Client: The target is an (S)-ureidoglycine aminohydrolase cupin domain-containing protein from Chloroflexota, and the binder is a 72-residue minibinder.
Target sequence: MSNQDGLIRSIDPHSAVLDSWPITERDILQGTPAASGKVLWQSDNQCLLNGVWSCTPGSFEFDFTWDETIYFINGRVEISDESGHSQIYNGGDYIHITKGTKTVWKVKQKILKVFYIRSDDPVVF
Starting binder sequence: VSEFEGLSREELTALELRILYYMRRLRERKSAMLAAAEAAGESGSEAAERRRRWFEEQLREAEERLEEVRAQ

The predicted pose of the binder on its target:
Amino acid sequence: MSNQDGLIRSIDPHSAVLDSWPITERDILQGTPAASGKVLWQSDNQCLLNGVWSCTPGSFEFDFTWDETIYFINGRVEISDESGHSQIYNGGDYIHITKGTKTVWKVKQKILKVFYIRSDDPVVF
Amino acid sequence: VSEFEGLSREELTALELRILYYMRRLRERKSAMLAAAEAAGESGSEAAERRRRWFEEQLREAEERLEEVRAQ
């Protein structure tokens, strides 16, 4: 069994160079939120991946077509969904958003988060 | 600097249209939610009422946003 199967990968989320992952302009509700991110690892079938994501203040809608687990490193965001629930999240919060959730994000202070995505279809940024 | 600073008339029109489209989608989804709740016999439930208030709140915020854009 090769050592390649046990390869450890890492990112320092605070110093990583993040690529622009622009929010679709149609989904922007207020301000000029600018998102960026970097994939740490993605499975061979592209359906599982994790990484780092950042977003500047603004509001946008996002329909989750995948399951996503998020740890917020810092920032402040209100996330609400069509079930009528709404909550503010800050650094230190750990959440899971289930596929099919239709959300509104209101970024109050620039977000830095790490994420893990499980999707039924390949994910491309 | 305001989020509208530097926007052309064309960009402001595009923004107004995005807000109007969002409001249309919200109204359509609110209607679909209310119809589903009625079909399930849940139209007066706390869950249905909470969802209705959520849609109304998003619509109110979108209307305020629309007014801000139109005032430019």
Consultant: Nobody has measured binding here; the structures and the effects of every change are computed by a structure prediction model.

Client: Is R50M/R51Q/W54Y/F55M tolerated without loss of predicted affinity?
Consultant: No, the model predicts a large loss, so the parent sequence stays as it is. All four residues sit on the binder's helix 2. In the parent sequence, R50 H-bonds to the backbone of target S83 and packs on G84, while R51 packs on S83. W54 H-bonds to S80 and to the backbone of D81, and packs across S80, D81, E82, G84 and V104. F55 packs on E82. With the substitutions, the model can't place the binder reliably. Two aromatic side chains shrink or disappear and a charge is lost at both arginines, but the group can't show which change matters most.

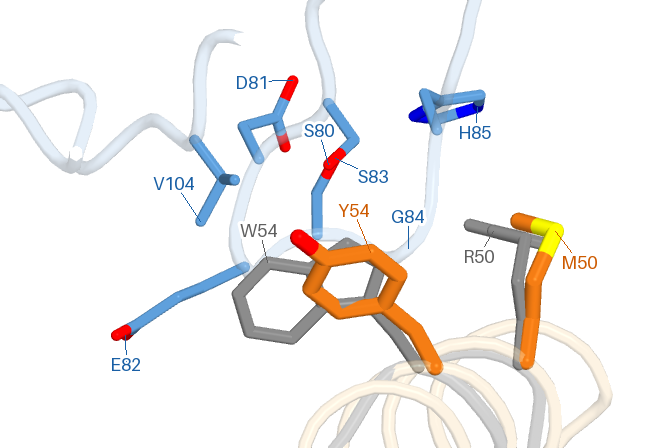
W54Y and R50M, with target residues S80 to H85 and V104 around them; old side chains are gray, new ones orange and target residues blue. The close-ups each come from a single predicted structure, whose polar contacts are dashed; the description keeps to bonds found in a majority of the models.

Client: Would the binder be predicted to bind better or worse after R18E/R51M/F55E/R65H?
Consultant: Much worse, according to the model, and the parent sequence is unchanged. R18, on helix 1, forms a salt bridge with target E25 and H-bonds to its backbone. On helix 2, R65 H-bonds to the backbone of L29 and packs on Q30, R51 packs on S83 and F55 on E82. None of these contacts can be relied on in the mutant. A likely contributor is charge: R18E and F55E place acidic side chains where the target offers E25 and E82. The four substitutions remain inseparable.

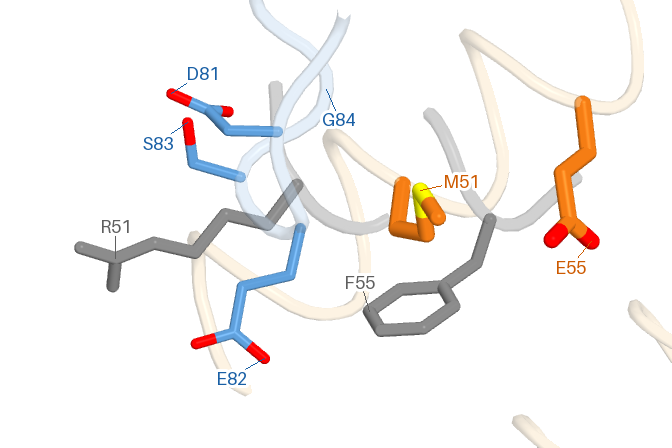
R51M and F55E, shown with target residues D81, E82, S83 and G84.

Client: I'm planning to introduce R50Y alone. What happens to predicted binding?
Consultant: It decreases sharply, so R50 stays. This time the effect belongs to one position. The arginine's H-bond to the backbone of target S83 and its packing on G84 give way to an uncertain placement of the whole binder. Tyrosine is aromatic and polar but uncharged, and probably can't stand in for the long, positively charged arginine here.

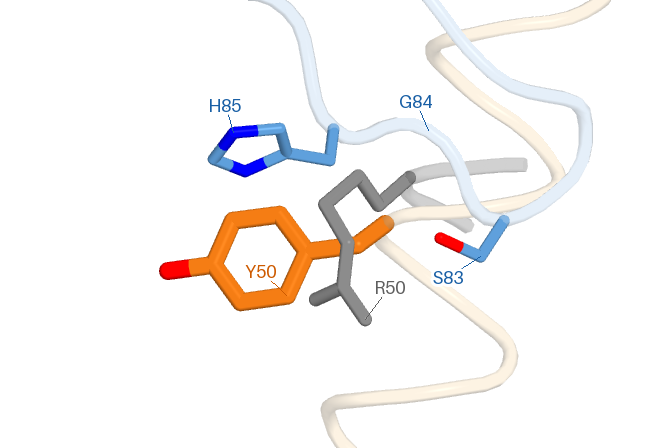
R50Y, shown with target residues S83, G84 and H85.

Client: Is R50E tolerated without loss of predicted affinity?
Consultant: No, a large loss is predicted again, and the parent sequence keeps R50. The same contacts with S83 and G84 are at stake, and the mutant has no dependable binding position. Glutamate reverses the charge beside a stretch of target that includes D81 and E82, so repulsion is a reasonable inference.

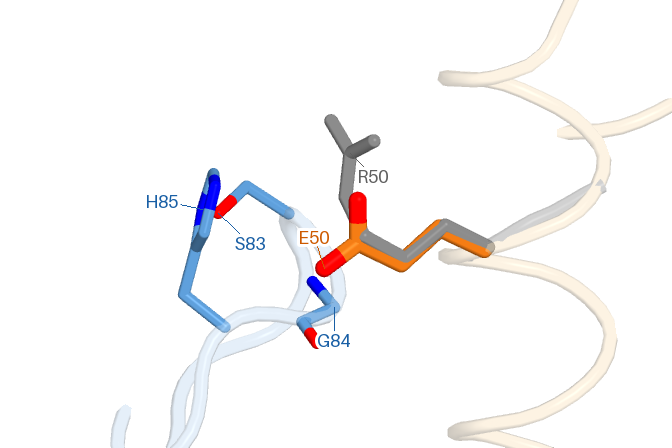
R50E, shown with target residues S83, G84 and H85.

Client: Would R18K/R29L/R51L/R65K be predicted to bind better or worse?
Consultant: Far worse, and none of the four is kept. R29, on helix 1, forms a salt bridge with target E82 and packs on both E82 and K102, although its charge lies close to that of K102. R18 pairs with E25, R51 packs on S83, and R65 H-bonds to the backbone of L29. The mutant loses a trustworthy arrangement of all of them. R29L removes the charge that pairs with E82, which may contribute. R18K and R65K keep their positive charge, yet their own effects are hidden within the group.

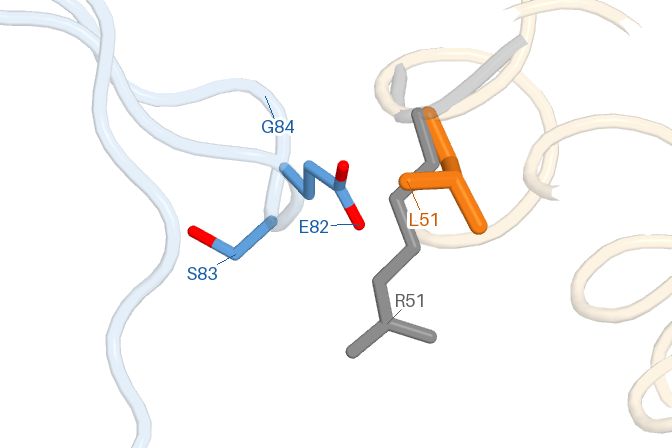
R51L, shown with target residues E82, S83 and G84.

Client: I'm planning to introduce R51Q by itself. What happens to predicted binding?
Consultant: It increases, a plain gain, and R51Q enters the parent sequence. The old arginine packs on target S83. Glutamine keeps that packing and adds an H-bond to the backbone of E82. The extra polar contact probably helps, and this uncharged side chain can evidently work at the position.

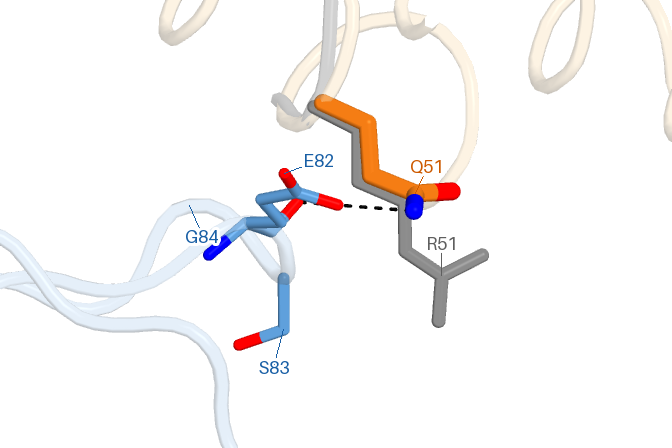
R51Q, shown with target residues E82, S83 and G84.

Client: With Q51 now in place, is R65M tolerated without loss of predicted affinity?
Consultant: No, the predicted loss is large, and R65 stays. Near the end of helix 2, R65 H-bonds to the backbone of target L29 and packs on L29 and Q30. After the substitution, the binder's position is no longer predicted with any certainty. Methionine is long but nonpolar, so it can't replace the H-bond; that is the likeliest reason.

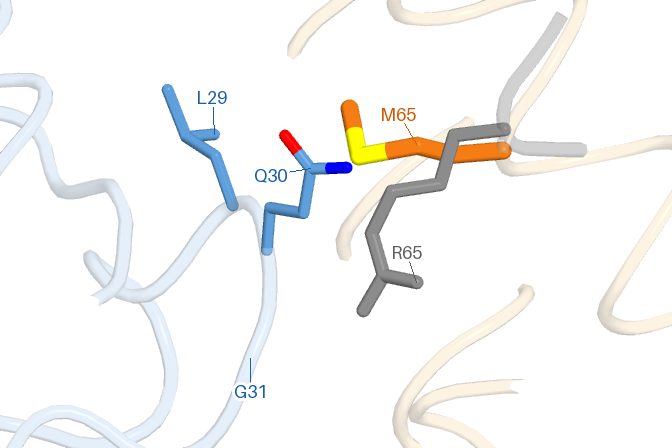
R65M, shown with target residues L29, Q30 and G31.

Client: Would the binder be predicted to bind better or worse after R18W?
Consultant: Much worse, so the parent sequence keeps R18. There, the arginine has a salt bridge with target E25, an H-bond to the E25 backbone, and packing on E25 and R26. The tryptophan retains only the packing on R26. Its large aromatic surface apparently doesn't repay the lost charge pairing with E25.

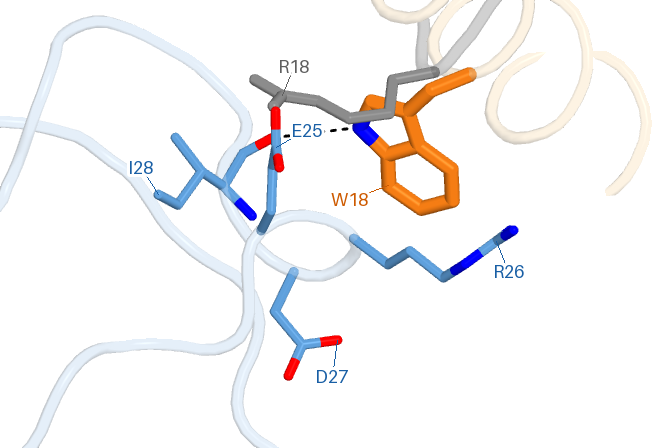
R18W, shown with target residues E25, R26, D27 and I28.

Client: I'm planning to introduce E56D. What happens to predicted binding?
Consultant: It stays about where it was, and the parent sequence isn't changed. E56 is on helix 2 but has no steady contact with the target, and neither does D56. The substitution keeps the negative charge and shortens the side chain, away from anything the target presents.

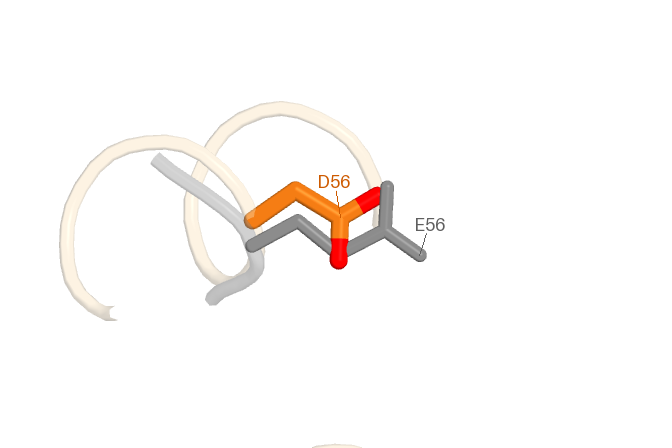
E56D, with no target residue close enough to be drawn.

Client: Is E3H/Y21I/E61K/R65Q tolerated without loss of predicted affinity?
Consultant: No, a large loss is predicted, and all four are left out. E3, in the loop before helix 1, H-bonds to the backbone of target G31 and packs on Q30 and G31. E61 forms a salt bridge with K106, and R65 holds the backbone of L29. Y21 has no steady contact in this parent sequence. The mutant's placement is unreliable throughout. E61K sets one positive charge against another at K106, a plausible part of the problem, though the group doesn't isolate it.

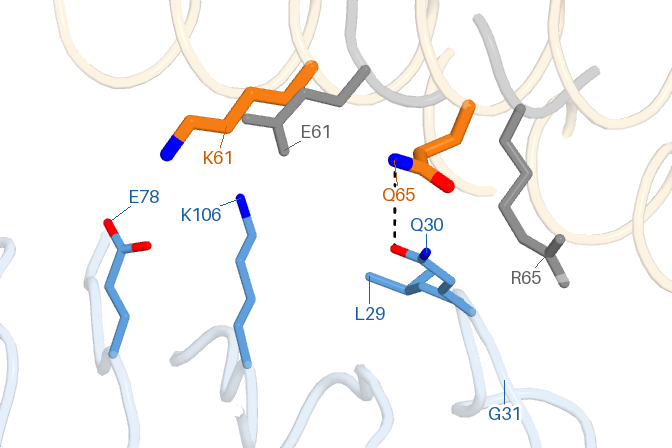
R65Q and E61K, shown with target residues L29, Q30, G31, E78 and K106.

Client: Would Q58L be predicted to bind better or worse?
Consultant: Worse, by a plain margin, so Q58 remains. The glutamine, on helix 2, makes only slight contact with target S80, V104 and K106, whereas leucine packs on V104. Elsewhere, R29 gains a salt bridge with E61 and R50 gains packing on H85, while Y22 loses its packing on E61 and R29 its packing on K102. This mixed exchange doesn't explain the decline. It does show that an added nonpolar contact need not improve the whole interface.

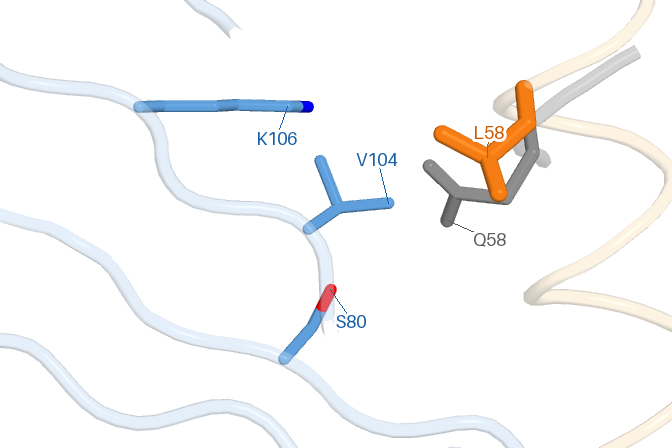
Q58L, shown with target residues S80, V104 and K106.

Client: I'm planning to introduce E3I/R18K/R29H/F55W. What happens to predicted binding?
Consultant: It falls steeply, and the parent sequence stands. Before the change, E3 H-bonds to the backbone of target G31, R18 pairs with E25, R29 pairs with E82 and packs on K102, and F55 packs on E82. Afterwards, no reliable interface remains. E3I removes a polar, charged side chain from its H-bond, which may matter. F55W stays aromatic, but its own effect can't be read from this set.

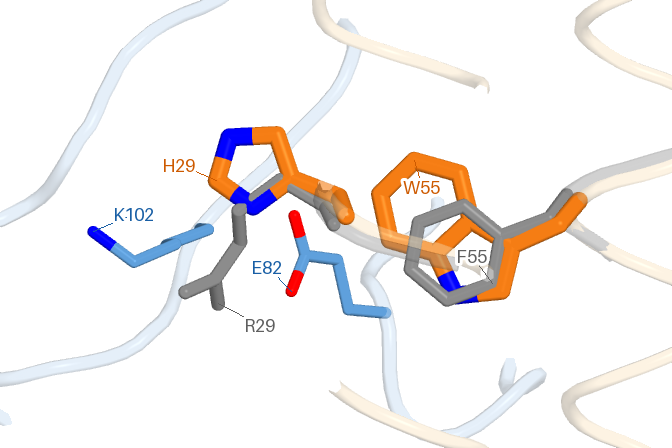
R29H and F55W, shown with target residues E82 and K102.

Client: Is R18K/R29K/R50H/R65A tolerated without loss of predicted affinity?
Consultant: No, the predicted loss is large and nothing is carried forward. The arginines being replaced contact E25 and R26 (R18), E82 and K102 (R29), G84 (R50), and L29 and Q30 (R65) on the target. The mutant gives no dependable position for their replacements. R65A removes the side chain that H-bonds to the L29 backbone, a probable cost. The two lysines preserve charge, but whether either would be acceptable alone remains open.

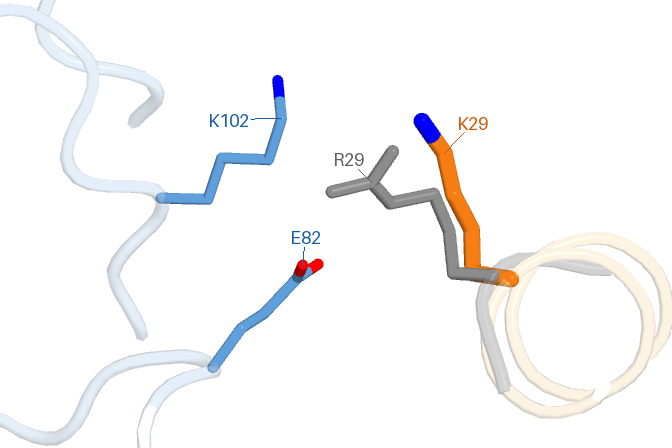
R29K, shown with target residues E82 and K102.

Client: Would the binder be predicted to bind better or worse after Q51L?
Consultant: Much worse, and Q51 is retained. In the parent sequence it H-bonds to the backbone of target E82 and packs on S83. Leucine is similar in size but nonpolar, so it can't make that H-bond, and the model loses a clear binding position. Because this is a single substitution, the result argues directly against leucine at this site.

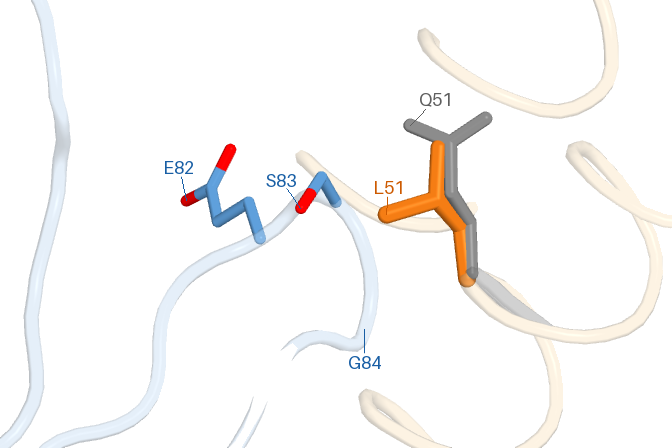
Q51L, shown with target residues E82, S83 and G84.

Client: I'm planning to introduce Y22R. What happens to predicted binding?
Consultant: It increases greatly, and Y22R joins Q51 in the parent sequence. On helix 1, Y22 packs on target L29 and E61. Arginine keeps the packing on L29 and forms a salt bridge with E61. That pairing of opposite charges is the likely source of the gain. R50 also gains packing on H85, while R18 loses its H-bond to the E25 backbone.

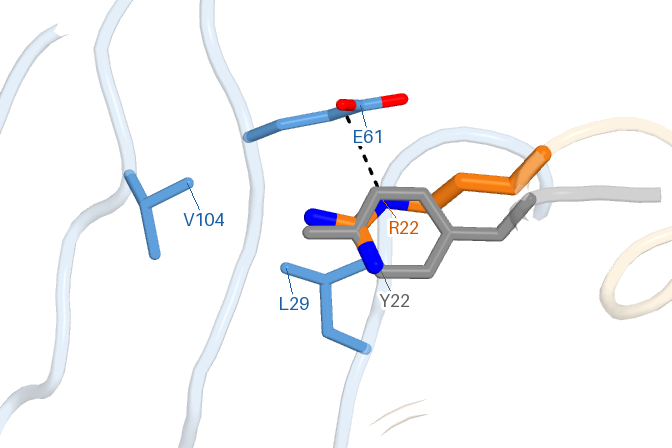
Y22R, shown with target residues L29, E61 and V104.

Client: Is E49L tolerated without loss of predicted affinity?
Consultant: Yes, it is tolerated, with predicted affinity about the same, but the parent sequence keeps E49. Neither side chain makes steady contact with the target from this helix 2 position. Swapping a charged residue for a nonpolar one therefore has little to act on at the interface.

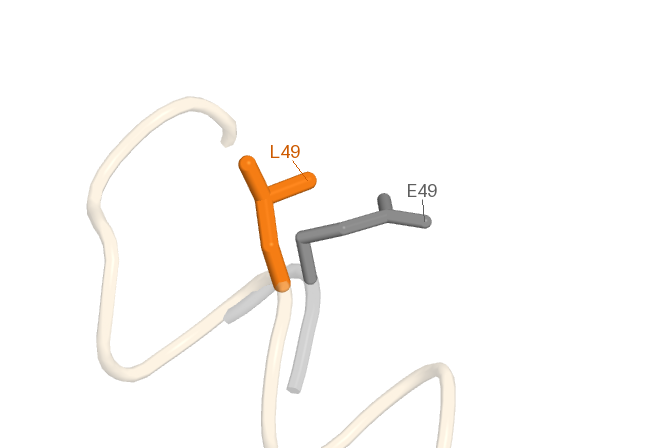
E49L, with no target residue close enough to be drawn.

Client: Would T13E be predicted to bind better or worse?
Consultant: Neither; it should be similar, and T13 stays. This helix 1 residue has no steady target contact before or after the substitution. The added negative charge finds no partner on the target, and no opponent either.

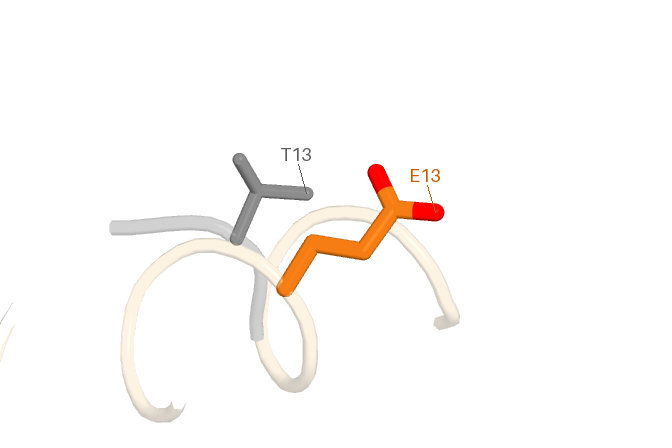
T13E, with no target residue close enough to be drawn.

Client: I'm planning to introduce L15T/R18Y/S31G/Q51R. What happens to predicted binding?
Consultant: It increases, a plain gain, and all four enter the parent sequence. By this stage R18 only packs on target R26; Y18 packs on both E25 and R26. T15 makes slight contact with E25, and G31 makes none. R51 keeps the packing on S83 but gives up glutamine's H-bond to the E82 backbone. Elsewhere, E3 gains packing on Q30, and R65 gains an H-bond to the I28 backbone. The broader contact of Y18 may help, but the four substitutions can't be credited separately.

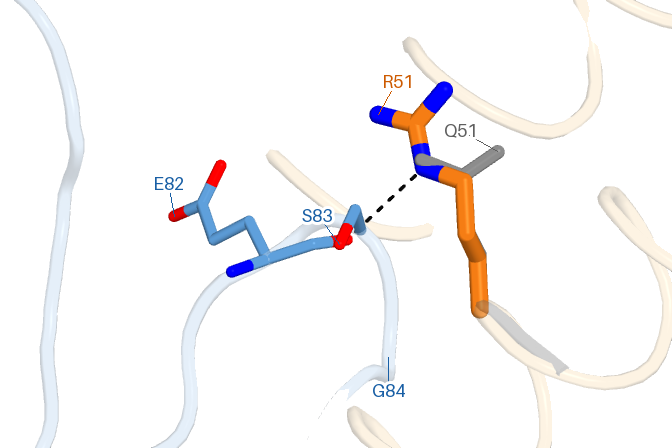
Q51R, shown with target residues E82, S83 and G84.

Client: Which sequence is the overall best?
Consultant: The parent sequence as it now stands, predicted to be far better than the starting one. It carries L15T, R18Y, Y22R and S31G, with position 51 back to arginine.
Final binder sequence: VSEFEGLSREELTATELYILYRMRRLRERKGAMLAAAEAAGESGSEAAERRRRWFEEQLREAEERLEEVRAQ

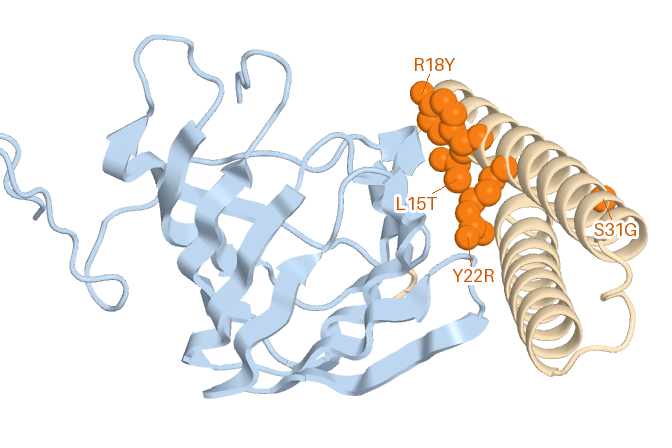
The whole final complex, with the target in pale blue, the binder in pale orange, and the side chains that differ from the start as orange spheres.

Client: So what does this target want from a binder?
Consultant: The predictions favor polar and positively charged side chains that meet the target's acidic residues and exposed backbone, around one broad aromatic contact.

R50 and R65 are the clearest positions to preserve. R50 reaches the S83 backbone, G84 and H85, and neither tyrosine nor glutamate replaces it alone. R65 reaches the backbone of I28 and L29, and methionine fails there alone. Their other replacements also fail, but only in groups.

At position 22, arginine is favored over tyrosine because it can pair with E61 while still packing on L29. Position 51 accepts glutamine or arginine beside S83; leucine is to be avoided. Position 18 depends on context: tryptophan is costly while R18 pairs with E25, yet tyrosine belongs to a successful group once that pairing is gone.

W54 spans S80 to G84 and V104, F55 packs on E82, R29 pairs with E82, E61 with K106, and E3 holds the G31 backbone. Keeping them is prudent, but they are changed only in groups, so their individual importance is unproven. R25, which pairs with E61, is never tested.

Avoid assuming that more nonpolar contact helps: Q58L gains packing on V104 and is still predicted to be worse. Positions 13, 49 and 56 lie away from the target, and the single changes tried there make little predicted difference.